Scientist: The target is a DUF4286 domain-containing protein from Bdellovibrio: MVTYIVQLAVRWETYPEYVEWLKNEHIAEVLALPGFIKAELCLRKGGAMEASSKDVKIIYTLKDEDAIKTYMSEYAMQMREKGLEKFSGQFSAQREVWLETINFTSK

The starting nanobody, numbered sequentially rather than by an antibody scheme, is: EVQLVESGGGLVQPGGSLTLSCAASGFTFSIFWMAWYRQAPGKKRELVAFILNNGLIYYMDSVKGRFTISRDNAKNSVYLQMNSLRAEDTAVYYCAAEANYELYPSWGQGTLVTVSS

Predicted complex (target, then binder):
């Protein structure tokens, strides 16, 4: 299993619309791509208006290394362009890839 | 500010070798994803190879087995070793870095590789 993490900082004013776009459109589009298994959307509860931006994290689980290579070489730019078209200048992203993910589940 | 400076391009005969280098500055190099792209006259820029900060490597099919991408985090540099060069490898080669705050790679100015008899 491979883990792909997108850590986002979204401007305060844009955050509600950005999260709705993730929930209703973007995450589903990414999950439809080859080798994506699941996504977890991590949101902060509550929030103070002291910061100019708020954090959002998306954790994708992919089947294997070939899936992440395919995503990055064939699809990543298309998916990133969609965010840019809607929210240019309103967010930043930090991305990580973990090539070996071991999952633990309670019974 | 991300800065990328390519070097090592030149004129070489078919079957020859070149090593391209890219010196990077203005960011925390060790956590960035690095790539080489190329653009031949009249063609779109195409991805040649990438190397992630975790060591994952990709090559386009036409260069697999002939080109080797590597990085040296201590020197903030990425390299492309090009062997068994062919006429179709003639292009301007660009170093690219994927910046955390940008949706598109930052680009260098490019280095010309010409493979000709």
């Amino acid at each position: 299993m491979v883990t792909y993490i997108v850590q986002l900082a979204v401007r305060w004013e844009t955050y509600p619309e950005y999260v709705e776009w993730l929930k209703n459109e973007h995450i589903a589009e990414v999950l439809a791509l080859p080798g994506f298994i699941k996504a977890e959307l991590c949101l902060r509860k509550g929030g103070a208006m002291e910061a100019s931006s708020k954090d959002v994290k998306i954790i994708y689980t992919l089947k294997d290394e070939d899936a992440i290579k395919t995503y990055m070489s064939e699809y990543a730019m298309q998916m990133r362009e969609k965010g840019l078209e809607k929210f240019s200048g309103q967010f930043s992203a930090q991305r990580e890839v973990w090539l070996e993910t071991i999952n633990f589940t309670s019974k | 500010e991300v800065q990328l400076v390519e070097s090592g391009g030149g004129l070489v005969q078919p079957g020859g070798s070149l090593t391209l280098s890219c010196a990077a500055s203005g960011f925390t190099f060790s956590i960035f994803w690095m790539a080489w792209y190329r653009q031949a006259p009249g063609k779109k820029r195409e991805l040649v190879a990438f190397i992630l900060n975790n060591g994952l490597i990709y090559y386009m099919d036409s260069v697999k087995g002939r080109f080797t991408i590597s990085r040296d985090n201590a020197k903030n540099s990425v390299y492309l070793q090009m062997n068994s060069l062919r006429a179709e490898d003639t292009a301007v080669y660009y170093c690219a870095a994927e910046a955390n705050y940008e949706l598109y790679p930052s680009w260098g100015q490019g280095t010309l590789v010409t493979v000709s008899s």

Colleague: All the structures and binding effects we discuss are computed, not measured.

Scientist: The first step puts threonine in place of the binder's Tyr58, which rests on target Ser73, and aspartate in place of Leu103, which lies against target Leu84 and Phe91. What happens?

Colleague: The pair is predicted to diminish binding, so the starting design remains the incumbent, our best so far. No reliable bound structure emerges. A short, charged side chain may suit those hydrophobic target residues poorly, but losing the tyrosine ring could also be responsible.

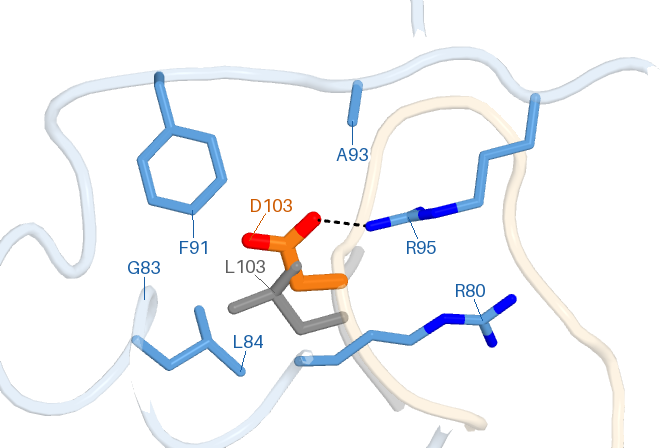
Aspartate (orange) in place of Leu103 (gray), with target residues in blue, including Arg80, Leu84, Phe91 and Arg95. Throughout, dashed lines are the polar contacts of just the one model drawn; some don't hold up in repeat predictions, and the text doesn't count them.

Scientist: What about lysine in place of Trp33, with phenylalanine in place of Tyr101? The tryptophan covers target Met72, Arg95, Glu96 and Val97, and the tyrosine meets target Ser92.

Colleague: That design is predicted to bind worse and is dropped. Its placement on the target is uncertain. Lysine would bring a positive charge near target Arg95, a plausible cost, though it can't be separated from the loss of the tyrosine's hydroxyl.

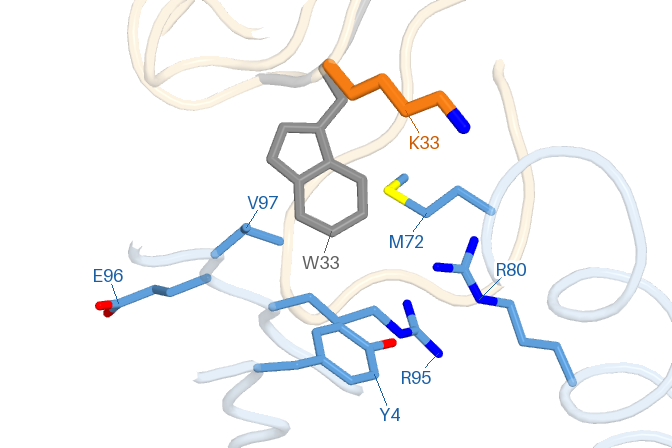
Lysine in place of Trp33, laid onto the earlier design's pose, with target Met72, Arg95, Glu96 and Val97.

Scientist: And aspartate in place of Asn53, a CDR2 residue with no consistent target contact?

Colleague: This is predicted to boost binding, and Asp53 becomes part of the incumbent. The aspartate has no lasting contact either. It adds a negative charge while keeping almost the same shape, but the contacts don't explain the gain.

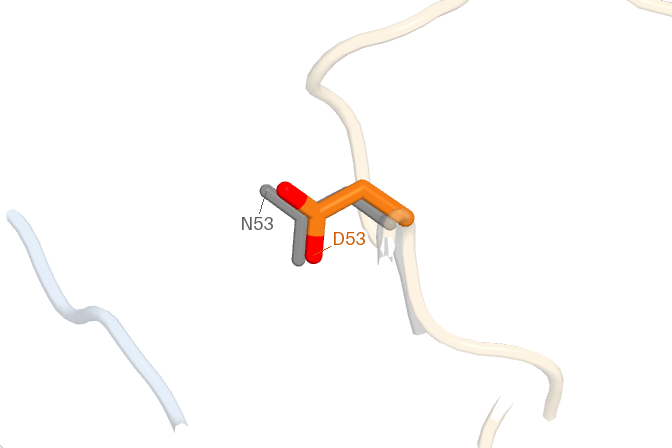
Aspartate in place of Asn53, with no target residue close enough to draw.

Scientist: Next is threonine in place of Ile57, whose backbone hydrogen-bonds to target Lys69 in this incumbent.

Colleague: The change is predicted to be damaging, so isoleucine stays. There is no dependable pose to inspect. Threonine offers the same backbone groups, so any effect may be indirect, with the isoleucine side chain helping to hold CDR2 in position.

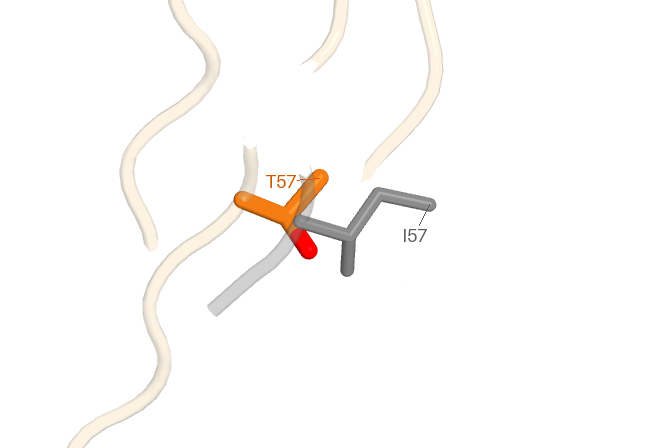
Threonine in place of Ile57, with no target residue within drawing range.

Scientist: In CDR3, how about glycine in place of Tyr101 and glutamate in place of Leu103? At this point the tyrosine only grazes target Arg95, and the leucine just brushes target Arg80.

Colleague: Together they are predicted to be advantageous, and both carry forward. Gly101 forms a backbone-to-backbone hydrogen bond with Ala93 in a target strand. Glu103 lies against target Arg80, Leu84 and Phe91 and makes a salt bridge with Arg95. Glycine's flexibility may let the loop approach the strand, while glutamate offers both carbon atoms for packing and a charge that complements arginine. Neither change can be credited alone.

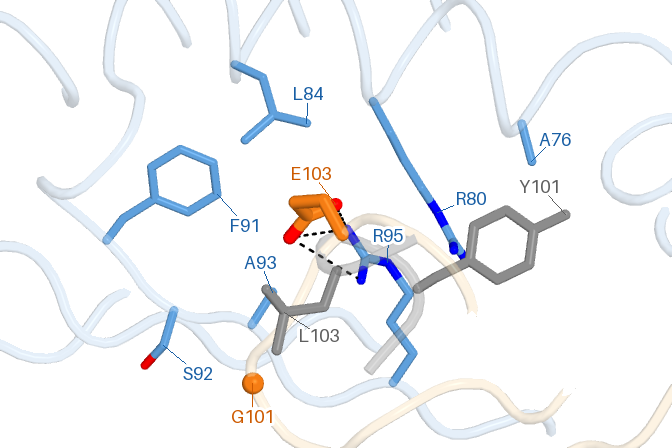
Glutamate in place of Leu103 and glycine in place of Tyr101, with target Arg80, Leu84, Phe91, Ala93 and Arg95.

Scientist: With that CDR3, what does threonine in place of Ile57 do? The isoleucine's backbone still bonds to target Lys69.

Colleague: It is predicted to diminish binding greatly, and the incumbent stands. The variant has no well-defined position on the target. Whatever isoleucine contributes, the new CDR3 contacts apparently don't replace it.

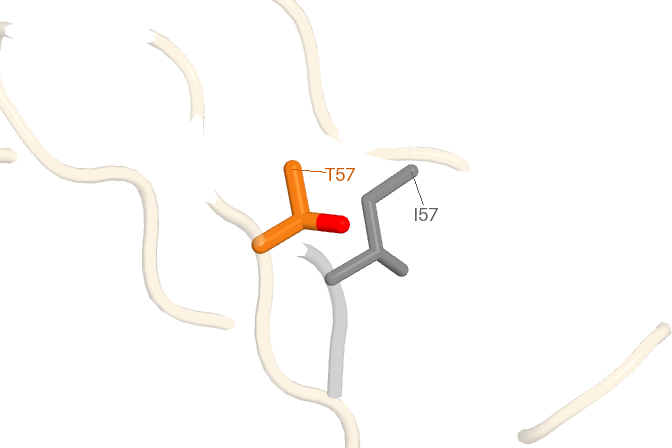
Threonine in place of Ile57, with no target residue near enough to show.

Scientist: Then comes tyrosine in place of Glu98, which forms a salt bridge with target Arg80.

Colleague: This variant is predicted to bind worse, so Glu98 is kept. Tyr98 leans against the same arginine, but a neutral ring can't form the salt bridge. Since this is a single change, it suggests that Arg80 is better served by an opposite charge than by packing alone.

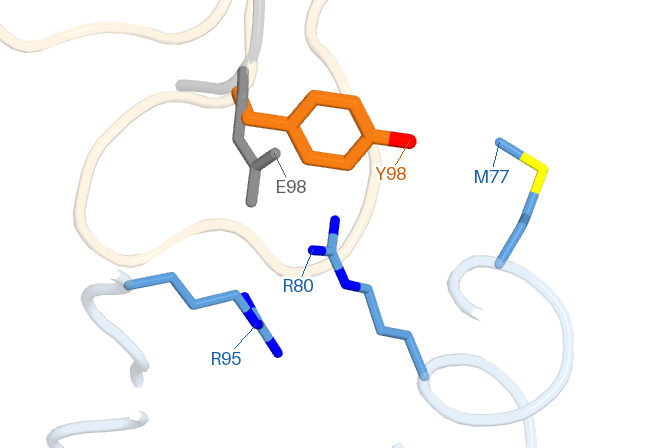
Tyrosine in place of Glu98, with target Met77, Arg80 and Arg95.

Scientist: What of tyrosine in place of Leu56, plus glutamate in place of Asn100? The leucine sits among target Glu65, Lys69 and Leu99, and the asparagine touches target Gln94.

Colleague: The combination is predicted to be very damaging and is discarded. No trustworthy complex is available to show why. Tyrosine may be too bulky where leucine fits between a target helix and loop, or another acid may be unfavorable in an already acidic CDR3.

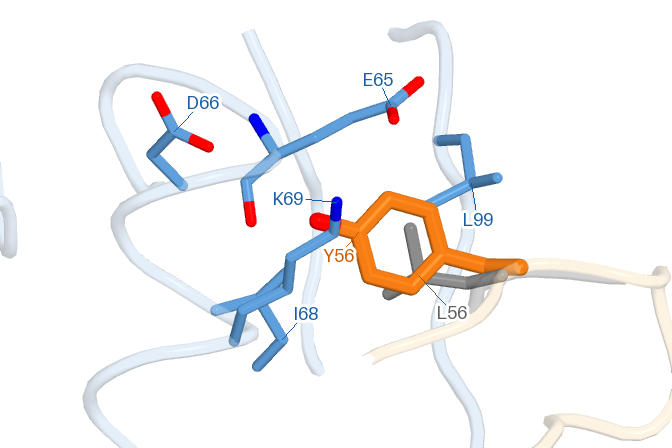
Tyrosine in place of Leu56, laid onto the earlier design's pose, with target Glu65, Ile68, Lys69 and Leu99.

Scientist: Another step has glutamine in place of Tyr58, which contacts target Ser73, and leucine in place of Glu102, which only skims target Arg95.

Colleague: That design is predicted to bind much worse, and neither change is kept. Its binding arrangement is unresolved. Flexible glutamine may be a poor substitute for a flat ring against the helix. Removing an acid near the arginine could matter too, because charges attract even with little direct contact.

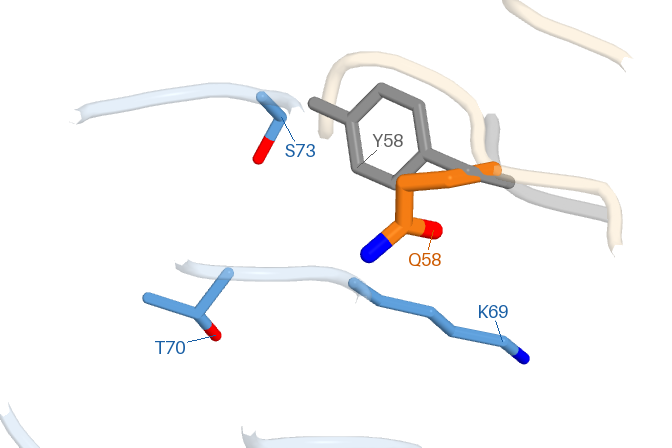
Glutamine in place of Tyr58, with target Lys69, Thr70 and Ser73.

Scientist: Suppose threonine in place of Ile57 comes with glutamine in place of Asn100. The old residues supply the backbone bond to target Lys69 and the contact with target Gln94, respectively.

Colleague: This step is predicted to diminish binding sharply, leaving the incumbent unchanged. Thr57 keeps the backbone bond, and Gln100 still touches Gln94 while adding a hydrogen bond to the backbone of target Arg95. Elsewhere, binder Leu52 loses contact with target Met72. Threonine is the likelier cause, given its results alone, and an added hydrogen bond evidently doesn't guarantee a better design.

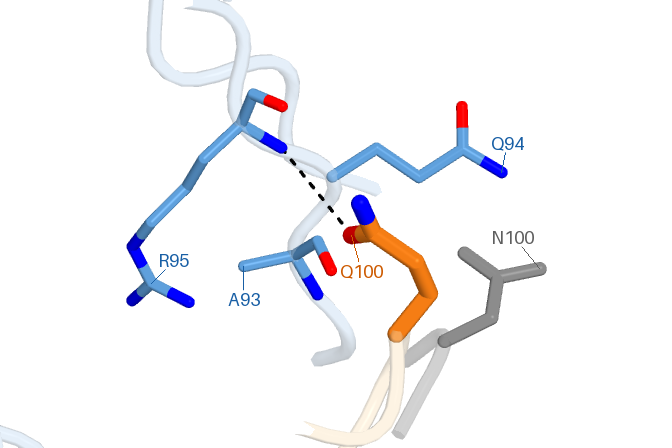
Glutamine in place of Asn100, with target Ala93, Gln94 and Arg95.

Scientist: How does phenylalanine in place of Gly101 fare alongside leucine in place of Glu103? The glycine bonds to the backbone of target Ala93. The glutamate touches target Arg80, Leu84 and Phe91 and pairs with Arg95.

Colleague: These changes are predicted to be damaging and aren't adopted. Phe101 rests on target Gln94 and Leu103 on target Leu84 and Phe91, but the backbone bond and the salt bridge are gone. The hydrophobic side chains seem not to make up for those polar interactions.

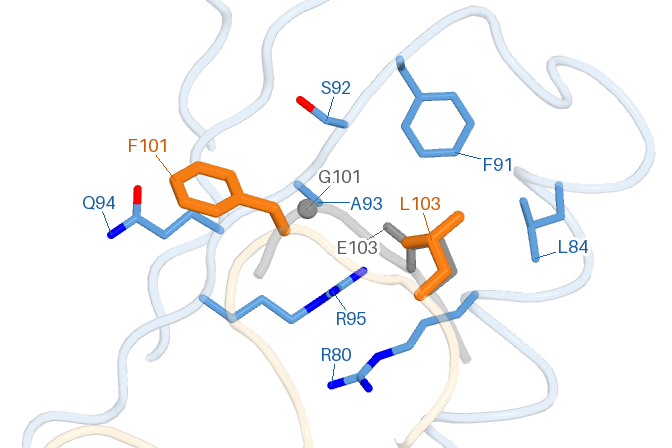
Leucine in place of Glu103 and phenylalanine in place of Gly101, with target Leu84, Phe91, Ala93, Gln94 and Arg95.

Scientist: Back in CDR2, we have isoleucine in place of Leu56 and asparagine in place of Ile57. Leu56 contacts target Glu65, Lys69 and Leu99, and Ile57 has its backbone bond to that lysine.

Colleague: The variant is predicted to bind far worse, so both original residues stay. It settles into no convincing pose. Isoleucine branches closer to the backbone than leucine and may fit differently, while asparagine removes hydrophobic bulk next door. Either could disturb CDR2.

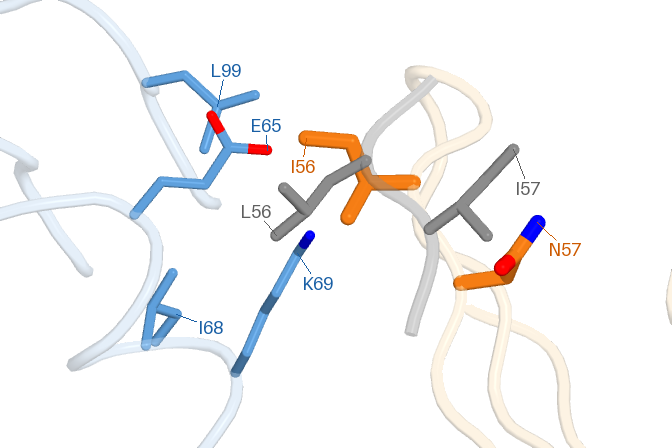
Isoleucine in place of Leu56 and asparagine in place of Ile57, with target Glu65, Ile68, Lys69 and Leu99.

Scientist: What about isoleucine in place of Phe50, which presses on target Met72, and isoleucine in place of Asn100, which meets target Gln94?

Colleague: The pair is predicted to be severely damaging and is set aside. The new contacts can't be assigned reliably. Aromatic rings often pack well against methionine, so losing Phe50 may be costly, but position 100 also gives up a polar side chain beside the target strand.

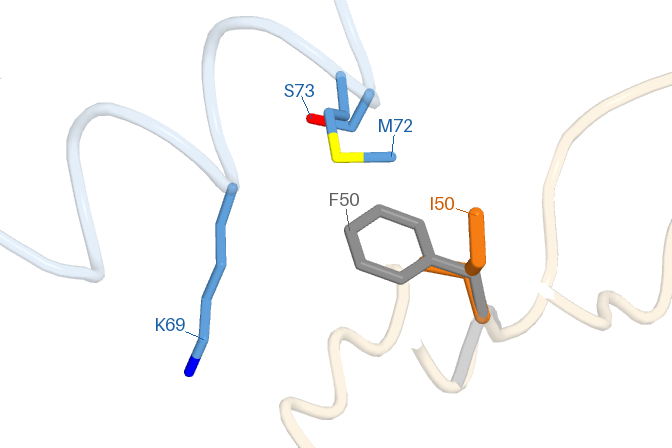
Isoleucine in place of Phe50, laid onto the earlier design's pose, with target Lys69, Met72 and Ser73.

Scientist: Now take arginine in place of Leu56, with methionine in place of Glu98. The leucine lies against target Glu65, Lys69 and Leu99, and the glutamate pairs with target Arg80.

Colleague: This is predicted to diminish binding substantially, and the incumbent holds. Without a credible bound structure, I can only infer the cause. Arginine might pair with Glu65, but it would also sit near positively charged Lys69. Methionine, like tyrosine earlier, can't preserve the salt bridge at position 98.

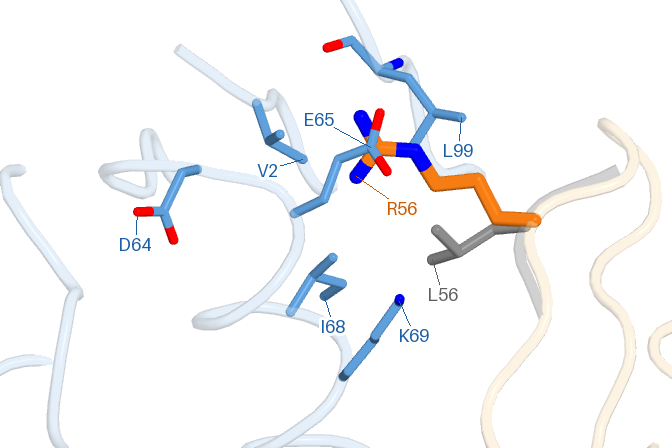
Arginine in place of Leu56, laid onto the earlier design's pose, with target Asp64, Glu65, Lys69 and Leu99.

Scientist: And tyrosine in place of Ile57, with phenylalanine in place of Glu103? Ile57 bonds through its backbone to target Lys69, while Glu103 engages target Arg80, Leu84, Phe91 and Arg95.

Colleague: That design is predicted to bind much worse and goes no further. How it would dock is unclear. Phenylalanine might suit the target's leucine and phenylalanine, but it removes the charge that complements the arginines. Replacing Ile57 could also account for the loss.

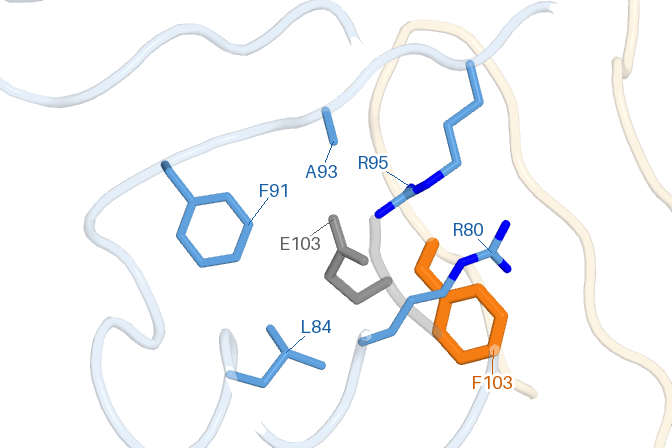
Phenylalanine in place of Glu103, with target Arg80, Leu84, Phe91 and Arg95.

Scientist: What does valine in place of Ile57 do? It keeps a branched, hydrophobic side chain on the residue whose backbone bonds to target Lys69.

Colleague: It is predicted to be highly damaging, so Ile57 remains. Val57 makes only glancing contact with Lys69, and over in CDR3, binder Glu103 loses its salt bridge with target Arg95. Valine is just one carbon smaller, which suggests that isoleucine's exact shape helps set how the whole nanobody sits.

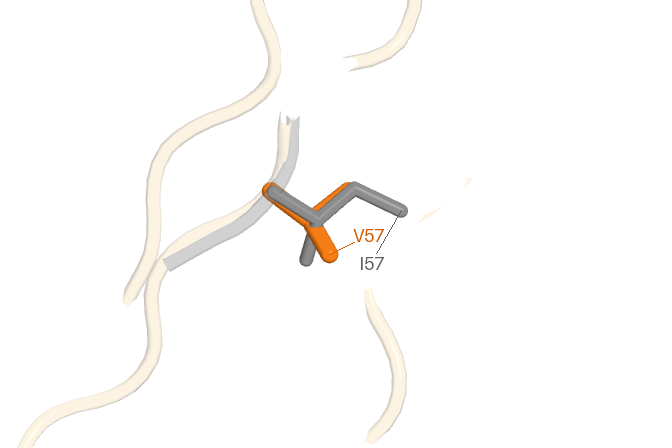
Valine in place of Ile57, with no target residue close enough to draw.

Scientist: Next are valine in place of Phe50 and valine in place of Pro105. The old residues rest on target Met72 and Met77, respectively.

Colleague: Together they are predicted to diminish binding markedly, and neither is retained. No clear pose results. As with isoleucine at position 50, the aromatic surface against Met72 is removed, but losing proline may also loosen CDR3. Neither step isolates the contribution of Phe50.

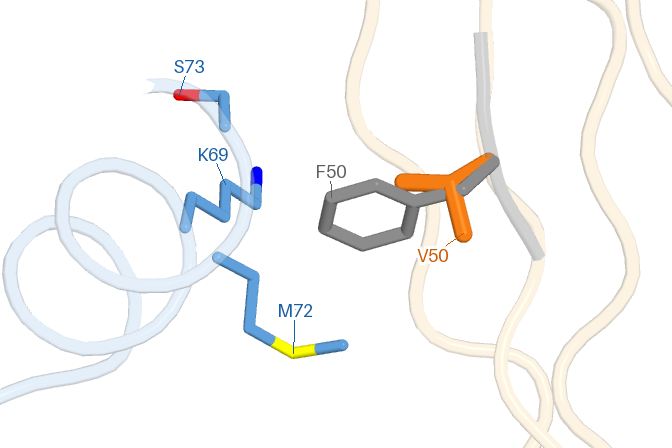
Valine in place of Phe50, laid onto the earlier design's pose, with target Lys69, Met72 and Ser73.

Scientist: How about leucine in place of Trp33, with glutamine in place of Asn100? The tryptophan spans target Met72, Arg95, Glu96 and Val97, and the asparagine touches target Gln94.

Colleague: This design is predicted to bind far better and becomes the incumbent. Leu33 has no persistent target contact, but its neighbor Phe32 now lies against target Met72, Arg95 and Glu96. Gln100 keeps the Gln94 contact and hydrogen-bonds to the backbone of Arg95. There are losses too: binder Leu52 leaves Met72, and binder Glu103 gives up its contact with target Phe91 and its salt bridge with Arg95.

The smaller leucine may let Phe32 take over the tryptophan's patch, while glutamine, longer than asparagine, probably reaches the target backbone more easily. Glutamine also appears in the losing pair with Thr57, and neither change is tested alone, so the credit can't be divided.

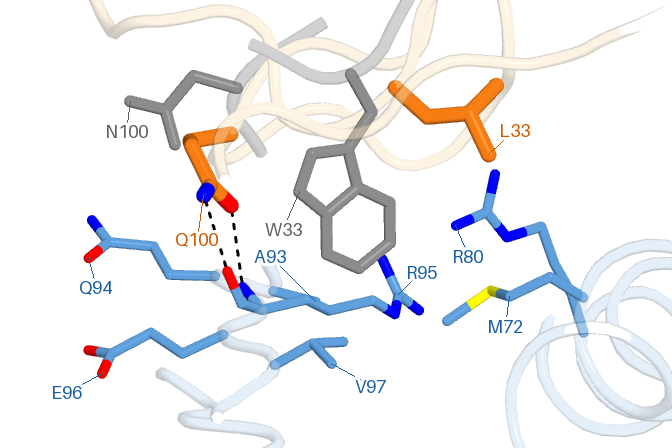
Leucine in place of Trp33 and glutamine in place of Asn100, with target Met72, Gln94, Arg95, Glu96 and Val97.

Scientist: On this rearranged interface, what happens with threonine in place of Ile57, which still has its backbone bond to target Lys69?

Colleague: The change is predicted to be strongly damaging and is rejected. The complex is again poorly defined. The preference for isoleucine persists as other loops change, which fits a structural role within the binder, though the contacts don't establish one.

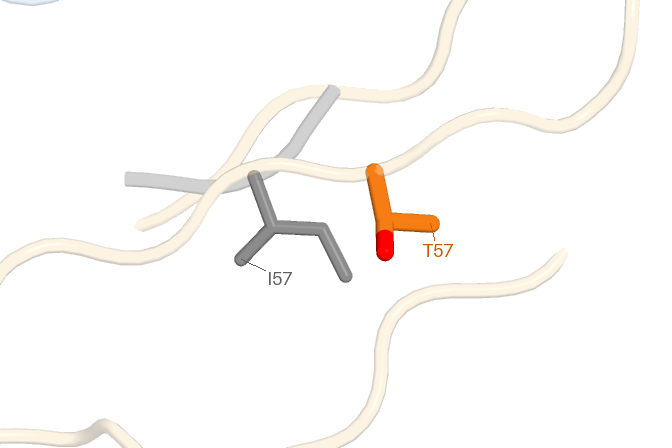
Threonine in place of Ile57, with no target residue near enough to appear.

Scientist: Which design is best overall?

Colleague: The one carrying Leu33, Asp53, Gln100, Gly101 and Glu103. It is predicted to bind far better than the starting nanobody, and its interface is modelled with confidence: EVQLVESGGGLVQPGGSLTLSCAASGFTFSIFLMAWYRQAPGKKRELVAFILDNGLIYYMDSVKGRFTISRDNAKNSVYLQMNSLRAEDTAVYYCAAEAQGEEYPSWGQGTLVTVSS

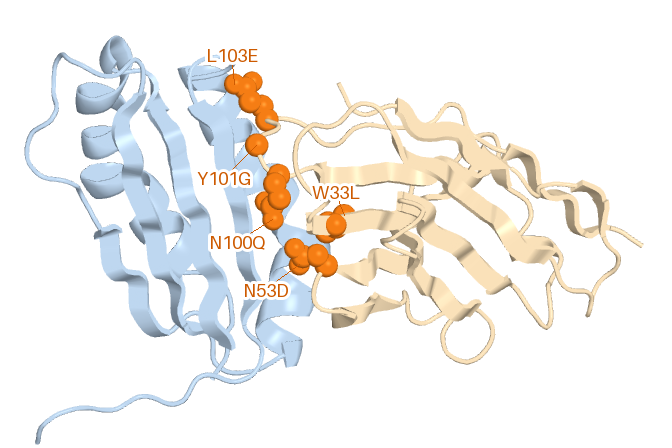
The whole final complex, with the target in pale blue, the binder in pale orange and the side chains that differ from the start as orange spheres.

Scientist: So what does this target want from a binder?

Colleague: Along the target's helical surface, the predictions favor closely fitted hydrophobic and aromatic side chains. Binder Phe32 and Phe50 cover target Met72, binder Leu47 and Tyr58 meet target Ser73, and Pro105 rests on target Met77. Leu56 fits among target Glu65, Lys69 and Leu99, beside the backbone bond from Ile57.

Along the target's strand, they favor hydrogen bonds to its backbone. The binder's amide residues Asn54 and Gln100 reach target Val97 and Arg95, respectively, and the small Gly101 pairs with target Ala93.

They also favor acids at particular positions. In the final design, Glu98 forms salt bridges with target Arg80 and Arg95. Glu103 and Tyr104 touch target Leu84 and hydrogen-bond to target Ser88, with Glu103 also bonding to the backbone of target Gly89 and Gln90. Asp53 is favored without any steady contact.

Scientist: And what should a design avoid?

Colleague: The predictions argue most directly against replacing Ile57, even with valine, and against trading the charge of Glu98 for packing. They also disfavor lysine at binder position 33 and the replacements tried at Phe50, Leu56 and Tyr58, although that evidence comes only from paired changes. Nor do they favor bulk for its own sake: the best design has smaller residues than the start at both 33 and 101.